Fitting a nanobody to a MaoC-like protein

The site on this MaoC-like domain-containing protein from Sphingomonadales posed a problem of mixed chemistry. Its helices and loops placed aromatic rings and prolines among charged and polar groups, so a binder had to cover greasy surface without stranding groups that prefer water. Every structure and binding outcome here was computed, and none was measured.

Target sequence: MIAQSVRFDDFGALEALTGTDFGDWGSALEITQDMVDRFADLSGDHQWIHVDPEKARRESPFGGPVAHGMLVLSVIPSIMPANRWVVTGHGTAVNYGSDGLRFVSPVPVGMRIHARSRLAAVARHAKGTMITIEIAVHGVGNEKPAMLYRAQVLYIGKPA

Starting nanobody: QVQLQQSGGGLVQAGGSLRLSCAASGRTSSIGAFGWFRQAPGKEREFVGGILWSGGSTTYADSVRGRFTISRDDAKATVYLQMNSLKPEDTAVYYCATFTFEYVSGKYGVTTIWGQGTQVTVSS

Backbone model:
């Protein structure tokens, strides 16, 4: 797919992109027990609702093991769609932060998830241009999202 | 602390209905979910259904789906289990549980408080 270039400092072009609905779905990823167990080891979060499938089926309000919410956030790079546009002209792009993250419903182990996104906001920043990308993560075939995330990226111009 | 008080059990004929209640008191603002579970004599406790407090999403075990419905009253911090089309195999002690999810120093803690249990007996 050939993406269209939009300069980081062309606020008119960037704002024009904010008026659209969510784009196409990215690649699907199956959340497996192995992934959850490895994330538990990495993060130190070994809560039984994630890593003890038999107990989770007996005692969890989710009826079985579920992924860490933070694991779902962490795999976004694997499930993001390709954008129809790419930002150019900057020197660096910084993962600035977020102004919103909501875990809307559990992601059971075994679920396939995918994401779609839209450009939600563009703002001037003292160091450049900040964009906000709204990302909706769903189980494949599920109308309601499992997670809503607003990623902030700061584009900084090249040094003089 | 959260305390749970269950009510609504009893004896009913097959095909009948019962409504169980689970009322939470104490520090109820910290509740993240409620669950319904049951244990028949000589069997392990099994999941019946659950409800997330934020958003109200529900999940049901296959054995009860379509027959049992979970609802809630936010003002009373109370959940209900409406049990319709009851079968003798639904006979069990039913437990509600509340789940508090706490985020401390980068880790989630899960605290579970169980209700006292209520007997449901379905006669043929």
């Amino acid at each position: 797919m050939i993406a269209q270039s939009v300069r980081f400092d062309d606020f008119g072009a960037l704002e024009a992109l904010t008026g659209t609905d969510f784009g196409d779905w990215g690649s699907a990823l199956e959340i497996t027990q192995d992934m959850v167990d490895r994330f538990a080891d990495l993060s130190g979060d070994h809560q039984w609702i994630h890593v003890d499938p038999e107990k989770a089926r007996r005692e969890s309000p989710f009826g079985g093991p579920v992924a860490h919410g933070m694991l779902v956030l962490s795999v976004i790079p694997s499930i993001m769609p390709a954008n129809r546009w790419v930002v150019t002209g900057h020197g660096t792009a910084v993962n600035y932060g977020s102004d919103g993250l909501r875990f809307v419903s559990p992601v059971p182990v075994g679920m396939r998830i995918h994401a779609r996104s839209r450009l939600a906001a563009v703002a001037r920043h003292a160091k450049g241009t900040m964009i906000t990308i709204e990302i909706a993560v769903h189980g494949v075939g599920n109308e309601k999202p499992a997670m809503l995330y607003r990623a902030q990226v700061l584009y900084i111009g090249k040094p003089a | 602390q959260v305390q749970l008080q269950q009510s609504g059990g009893g004896l009913v004929q097959a095909g009948g209905s019962l409504r169980l209640s689970c009322a939470a008191s104490g520090r109820t603002s910290s509740i993240g979910a409620f669950g319904w579970f049951r244990q028949a004599p000589g069997k392990e406790r099994e999941f019946v259904g659950g409800i997330l407090w934020s958003g109200g999403s529900t999940t049901y075990a296959d054995s009860v789906r379509g027959r049992f419905t979970i609802s809630r009253d936010d003002a009373k911090a109370t959940v209900y289990l409406q049990m319709n089309s009851l079968k003798p195999e639904d006979t069990a002690v039913y437990y509600c549980a509340t789940f508090t999810f706490e985020y401390v120093s980068g880790k989630y803690g899960v605290t579970t408080i169980w209700g006292q249990g209520t007997q449901v007996t379905v006669s043929s």

Numbering ran sequentially along each chain and followed no antibody scheme, and all swaps were in the binder. At the start, binder A33, F47, L52, F99 and F101 gathered around target P61 and F62. Framework R45 formed a salt bridge with target E59, and V110 in CDR3 lay against target Q47. This was the first working design.

Trial 1. G55V changed a CDR2 glycine with no steady contact, and F99N replaced a CDR3 ring that rested on target W48, S60 and P61. Against the target, the pair made for a far better predicted binder and became the working design. V55 reached target N142 and K144, while N99 kept only P61. Elsewhere, binder L52 gained target P108, and V110 traded its contact with target Q47 for a backbone hydrogen bond to W48. The added CDR2 packing may have helped, as may the removal of a bulky ring, but the two effects could not be separated.

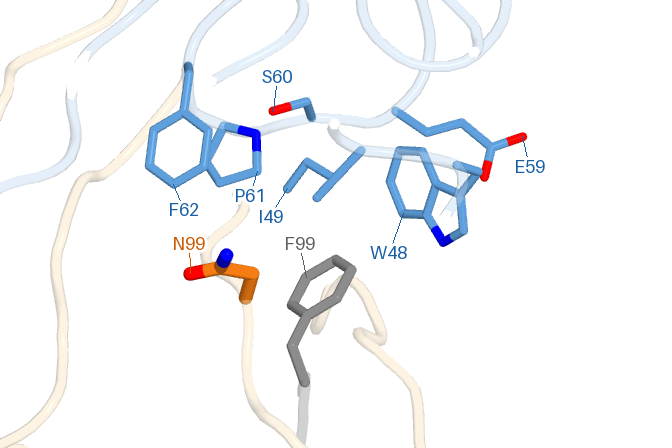
F99N near target W48, S60, P61 and F62, with the old side chain gray, the new one orange and target residues blue. Dashes in these pictures mark polar contacts in a single prediction; a bond that most other predictions lack is treated as absent in the text.

Trial 2. A33G and G35V altered CDR1, where A33 lay on target P61 and F62 and G35 grazed P61. With them came S57R, at a serine hydrogen-bonded to target N142, and T112S, at a threonine that packed against target E59 and bonded to its backbone. Frankly, the mutant looked like a large step backward in the prediction. No reliable complex emerged. Valine at 35 may have crowded the target's proline, though any of the swaps could have contributed.

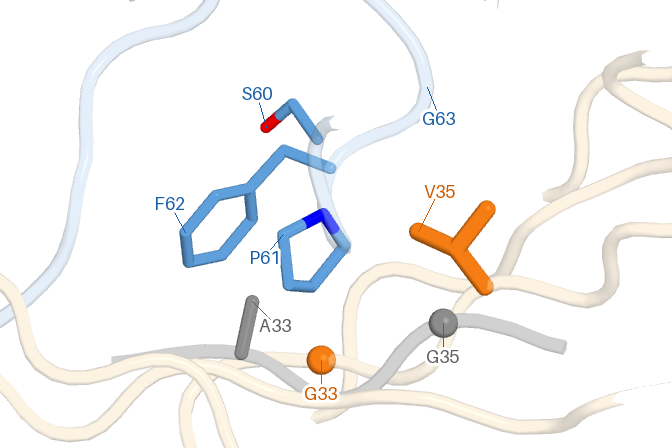
G35V and A33G beside target S60, P61, F62 and G63.

Trial 3. S57L replaced the CDR2 hydroxyl that bonded to target N142. With this swap, the binder was predicted to bind about as well as before, and the working design kept serine. Leucine gave up the hydrogen bond and only brushed target M111. That bond was probably worth little, as is common where water can serve as an alternative partner.

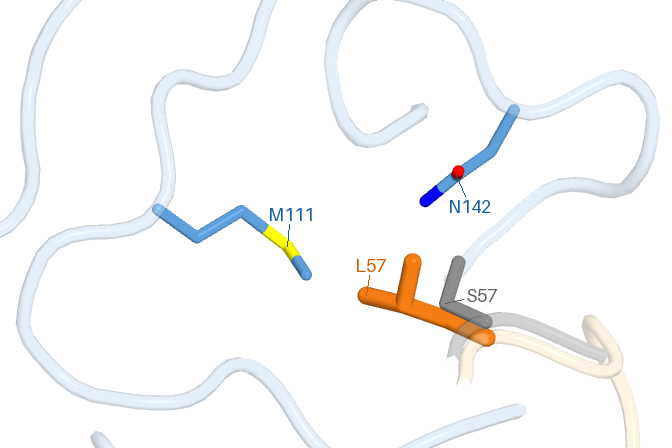
S57L with target M111 and N142.

Trial 4. V110P changed a CDR3 valine that touched target I49 and made a backbone hydrogen bond to W48. Per the model, binding moved sharply downward from the working design. The binder could not be placed with confidence. Proline lacks an amide hydrogen and restricts the backbone, so it may have broken that bond or bent the loop away from the target.

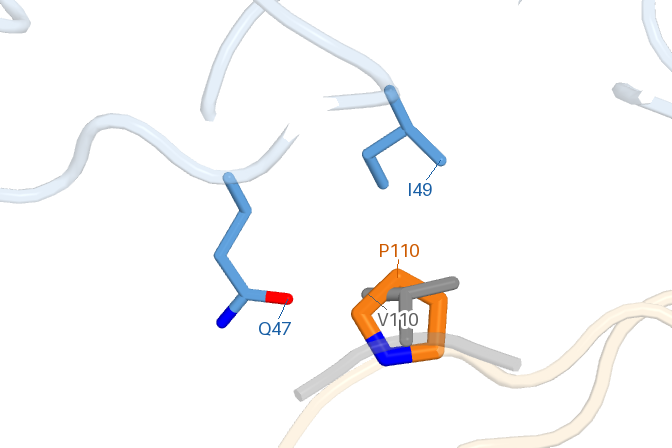
V110P beside target Q47 and I49.

Trial 5. G32A changed a CDR1 glycine that skimmed target F62 and P106, and S54A a CDR2 serine against target V104. In CDR3, Y108E replaced a tyrosine just reaching target Q47, and T112I the threonine bonded to target E59. Together they made for a better predicted binder and were all carried forward. A32 now packed against target F62 and P106, A54 stayed on V104, and E108 made a backbone hydrogen bond to Q47. I112 settled onto target W48 and P61, while V110 lost its bond to W48. More nonpolar contact with the target's rings was a plausible explanation, though no single swap could be credited.

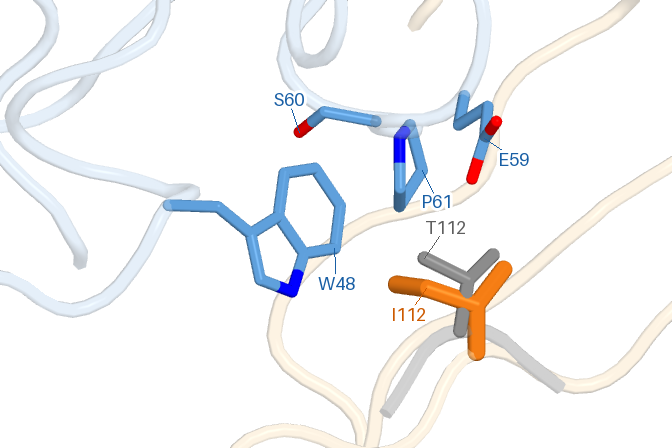
T112I among target W48, E59, S60 and P61.

Trial 6. G35N put an amide at the glycine grazing target P61, and I112P replaced the isoleucine on target W48 and P61. This mutant looked like a major setback in the model. It yielded no trustworthy binding arrangement. Asparagine may have lacked room, proline may have distorted CDR3, or both.

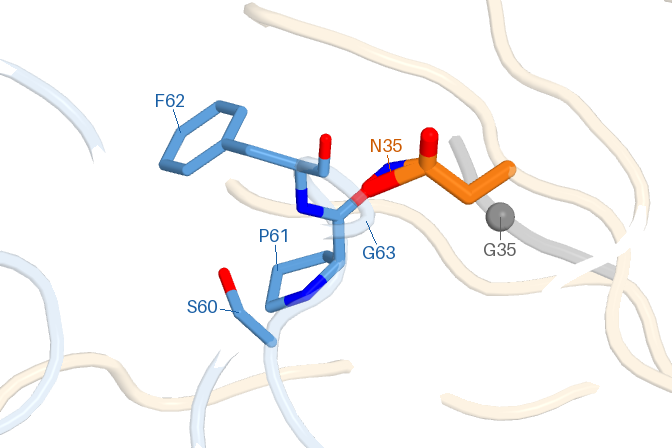
G35N near target S60, P61, F62 and G63.

Trial 7. S57R changed the serine, now only lightly touching target N142, and E108S changed the residue with a backbone bond to target Q47. As for this pair, predicted binding ended up about where it had been, and neither swap was kept. R57 hydrogen-bonded to target N142 and the backbone of V140, and S108 preserved the bond to Q47. Unless opposing effects cancelled, both positions seemed tolerant, which made sense at 108 because a backbone bond needs no particular side chain.

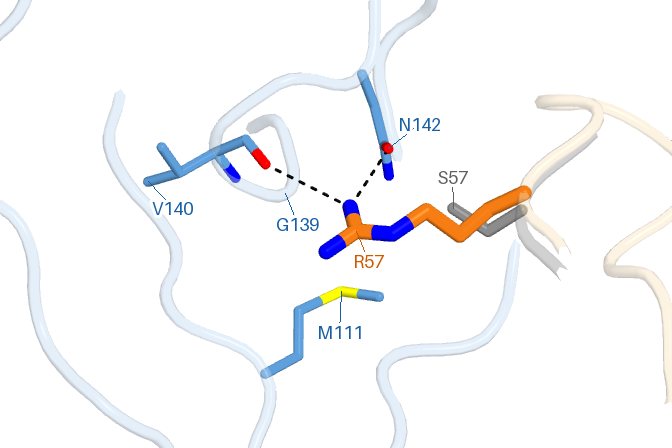
S57R with target M111, G139, V140 and N142.

Trial 8. G35T, on its own, added a small branched side chain where glycine just met target P61. Modelled binding fell far below that of the working design. No dependable complex was found. Valine and asparagine here had accompanied similar losses, and threonine showed that a change at 35 was sufficient. The glycine's slight contact probably concealed a tight space, either against the target or within the nanobody.

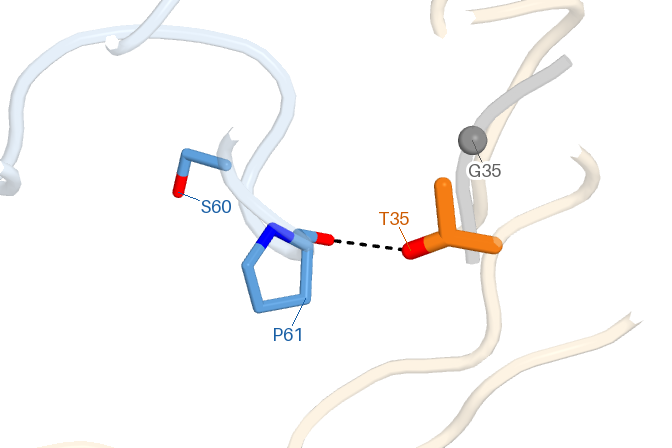
G35T next to target S60 and P61.

Trial 9. N99L replaced the CDR3 asparagine, which by then lay against target P61 and F62. The swap made for a better binder in the prediction, and leucine entered the working design. L99 bridged target I49 and P61. Binder F101 also reached I49 and binder T59 gained target F62, although A32, A33 and F37 each gave up some packing. Binder E108 came near the like-charged target D45. Leucine is close to asparagine in shape but has no amide to strip of water, which likely suited this greasy spot.

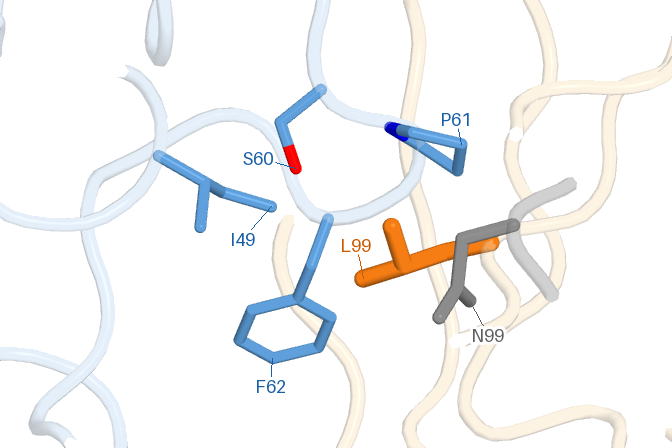
N99L among target I49, S60, P61 and F62.

Trial 10. G50D changed a CDR2 glycine skimming target P61 and F62, and G109M a CDR3 glycine skimming target Q47. V110G removed a side chain lying across target Q47, W48 and I49, and I112N replaced the one on W48 and P61. The modelled mutant looked like a long step backward. D50 pressed on target P61 and F62 and M109 on Q47, but G110 hardly reached the target and N112 kept only W48. Binder L52 also lost target P106. A carboxylate against nonpolar rings and thinner CDR3 packing were both plausible costs.

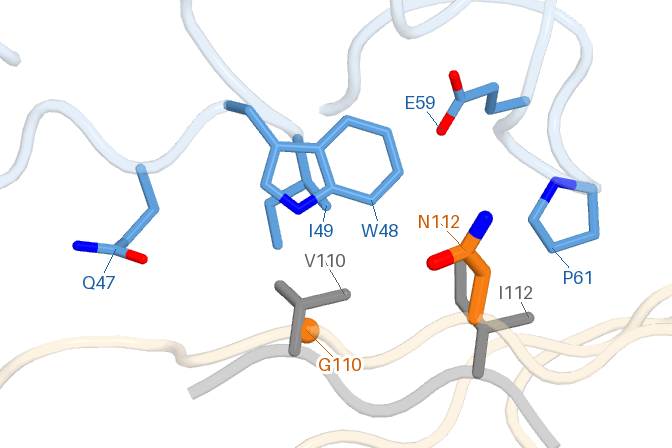
I112N and V110G near target Q47, W48, I49, E59 and P61.

Trial 11. L99Q replaced the leucine spanning target I49 and P61. The binder ended up binding worse in the prediction, so leucine stayed. Q99 contacted target P61 and F62, as asparagine had, and both it and binder F101 lost I49. A new bond from binder K107 to the backbone of target G44 evidently did not compensate. With both amides trailing leucine, the likely preference was for a nonpolar side chain that reached I49.

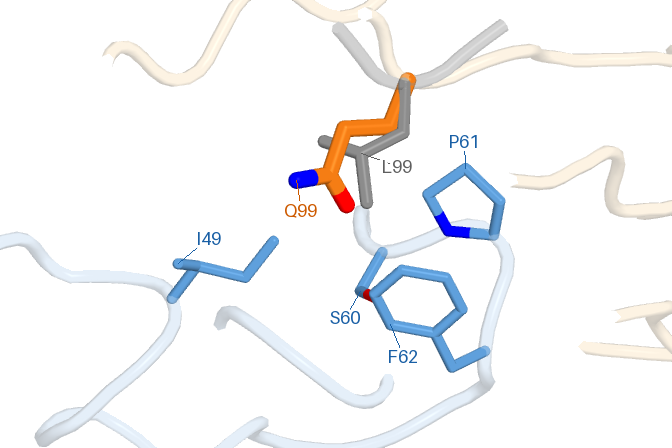
L99Q with target I49, S60, P61 and F62.

Trial 12. T59P changed the CDR2 threonine resting on target F62. Per the model, binding dropped steeply. The proline scarcely touched F62, binder L52 lost target P106, and F101 lost target I49, despite some new framework contacts. Proline fits poorly into a beta strand, so it may have shifted this whole face of the binder.

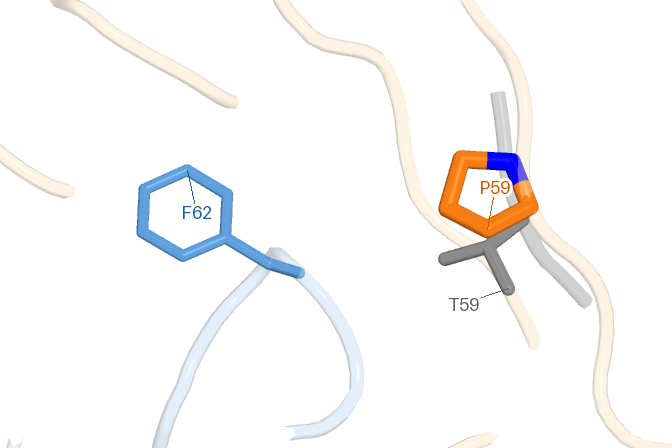
T59P beside target F62.

Trial 13. L52M changed the leucine on target F62, P106 and P108, and A54Y the alanine on target V104. T98I altered a CDR3 threonine grazing target P61, and I112Q the isoleucine on W48 and P61. The set made for a much worse predicted binder. M52 lost target P106, while Y54 and I98 found no new partners. Q112 exchanged target P61 for a backbone bond to E59, and binder F47 and T59 both came off target F62. Poorer coverage of these rings may have mattered, but the cause could not be pinned to one swap.

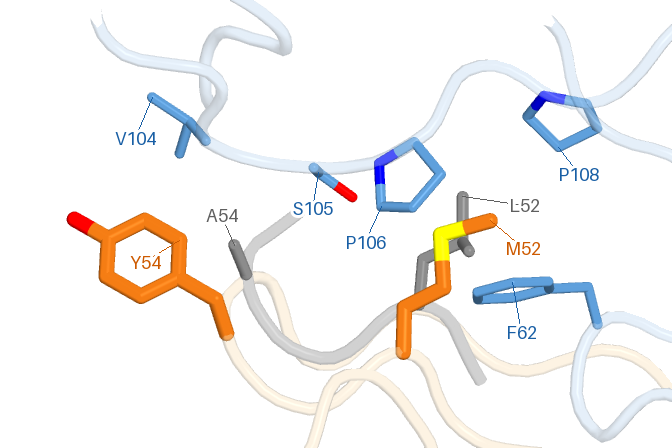
L52M and A54Y near target F62, V104, S105, P106 and P108.

Trial 14. G50L placed a large nonpolar side chain at the glycine skimming target P61 and F62. Honestly, this looked like a big step backward in the prediction. The model found no convincing way to seat the binder. Leucine should have suited those rings chemically, so lack of space was the likelier problem.

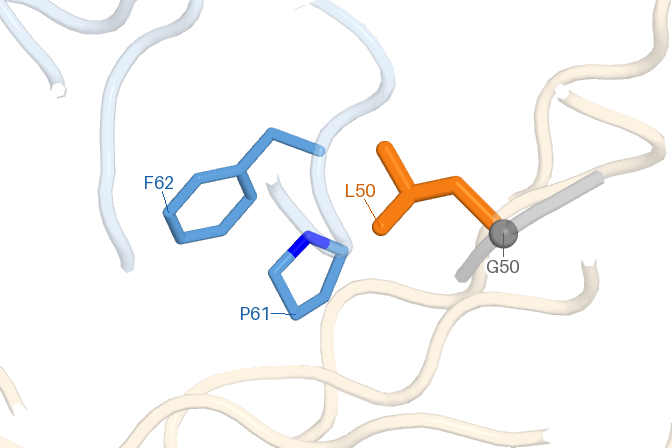
G50L next to target P61 and F62.

Trial 15. G50Q changed the same glycine, and V110L lengthened the valine lying across target Q47, W48 and I49. With these swaps, predicted binding ended up far weaker. Q50 touched target F62, and L110 kept only I49. Binder E108 reached target H68 and G69, while CDR2 lost contacts with target F62, S105 and N142, suggesting a shifted binder. Acidic, nonpolar and amide side chains at 50 had all accompanied large losses, which pointed to crowding, although V110L may have added to this one.

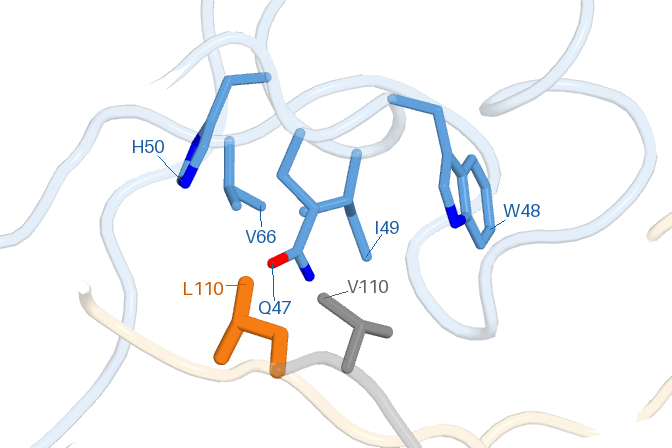
V110L among target Q47, W48, I49, H50 and V66.

Trial 16. L52M, now alone, replaced the leucine touching target F62, P106 and P108. Computed binding moved far downward. Methionine kept F62 and P108 but again missed P106, while binder S57 lost its bond to target N142 and T59 left target F62. Leucine's branched shape probably fitted among these rings better than a flexible, unbranched chain. This swap could by itself have explained the loss in trial 13.

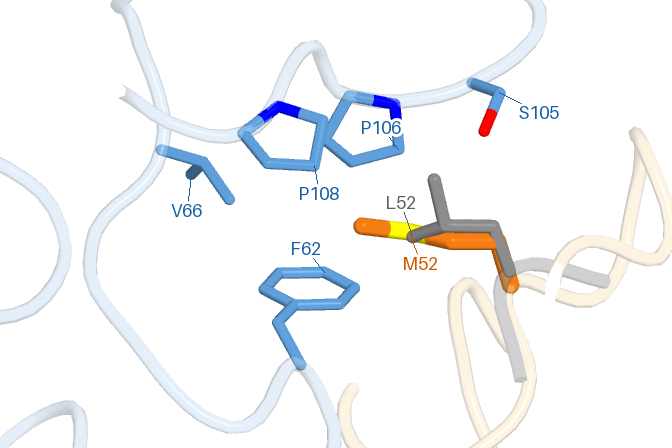
L52M with target F62, V66, S105, P106 and P108.

Trial 17. A33W enlarged a CDR1 alanine that now only brushed target P61 and F62. Against the target, it made for a far poorer predicted binder. No credible complex formed. The indole was probably too large for the space where the target's loop approached.

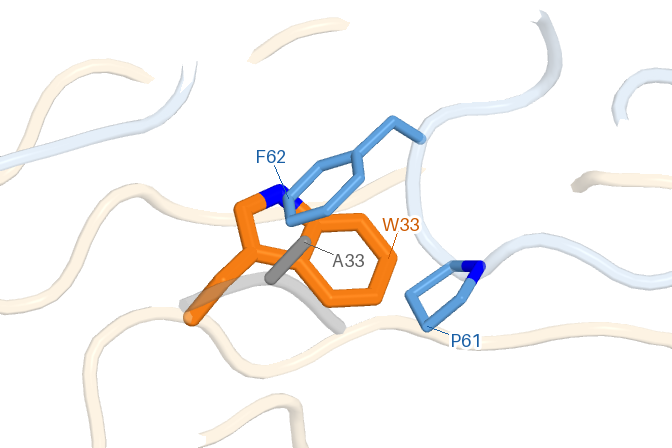
A33W beside target P61 and F62.

Trial 18. A32S changed the alanine on target P106, G35P the glycine near target P61, S57T the serine bonded to target N142, and I112V the isoleucine on target W48 and P61. In the prediction, the mutant looked like a severe setback. Its position on the target was unresolved. Given the earlier results at 35, proline was the leading suspect, and the milder swaps could not be judged individually.

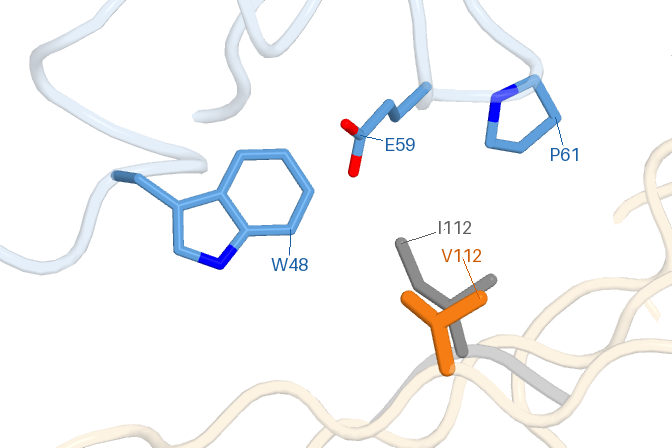
I112V near target W48, E59 and P61.

The best design was therefore the one from trial 9, carrying G32A, S54A, G55V, F99L, Y108E and T112I relative to the start. It was predicted to bind far better than the starting nanobody, with a confidently modelled interface.

Final sequence: QVQLQQSGGGLVQAGGSLRLSCAASGRTSSIAAFGWFRQAPGKEREFVGGILWAVGSTTYADSVRGRFTISRDDAKATVYLQMNSLKPEDTAVYYCATLTFEYVSGKEGVTIIWGQGTQVTVSS

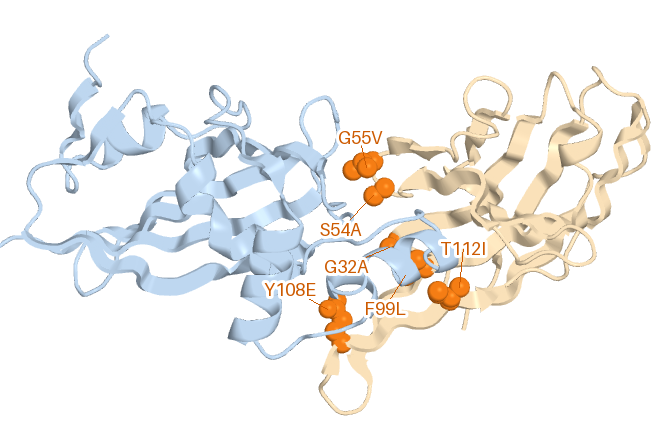
The whole final complex, with the target pale blue, the binder pale orange and side chains that differ from the start as orange spheres.

The predictions favored closely fitted nonpolar side chains over target W48, I49, P61, F62 and P106. The clearest preferences were leucine over methionine at binder 52, against target F62, P106 and P108, and leucine over an amide at 99, against I49 and P61. Binder V110 and I112 covered target W48 and its neighbors, supported by F101 and framework F37 and F47. Small nonpolar residues at 32, 54 and 55 lined the target's V104 to P106 stretch, although they, like I112, were only introduced alongside other swaps.

Around target P61 and F62, the predictions favored leaving room, with glycine at binder 35 and 50 and a small residue such as alanine at 33. Positions 57 and 108 appeared forgiving, and extra hydrogen bonds from 57 brought no evident gain. The changes to avoid were bulk at 33, any added side chain at 35 or 50, polar replacements for L99, and proline at 59 or 110.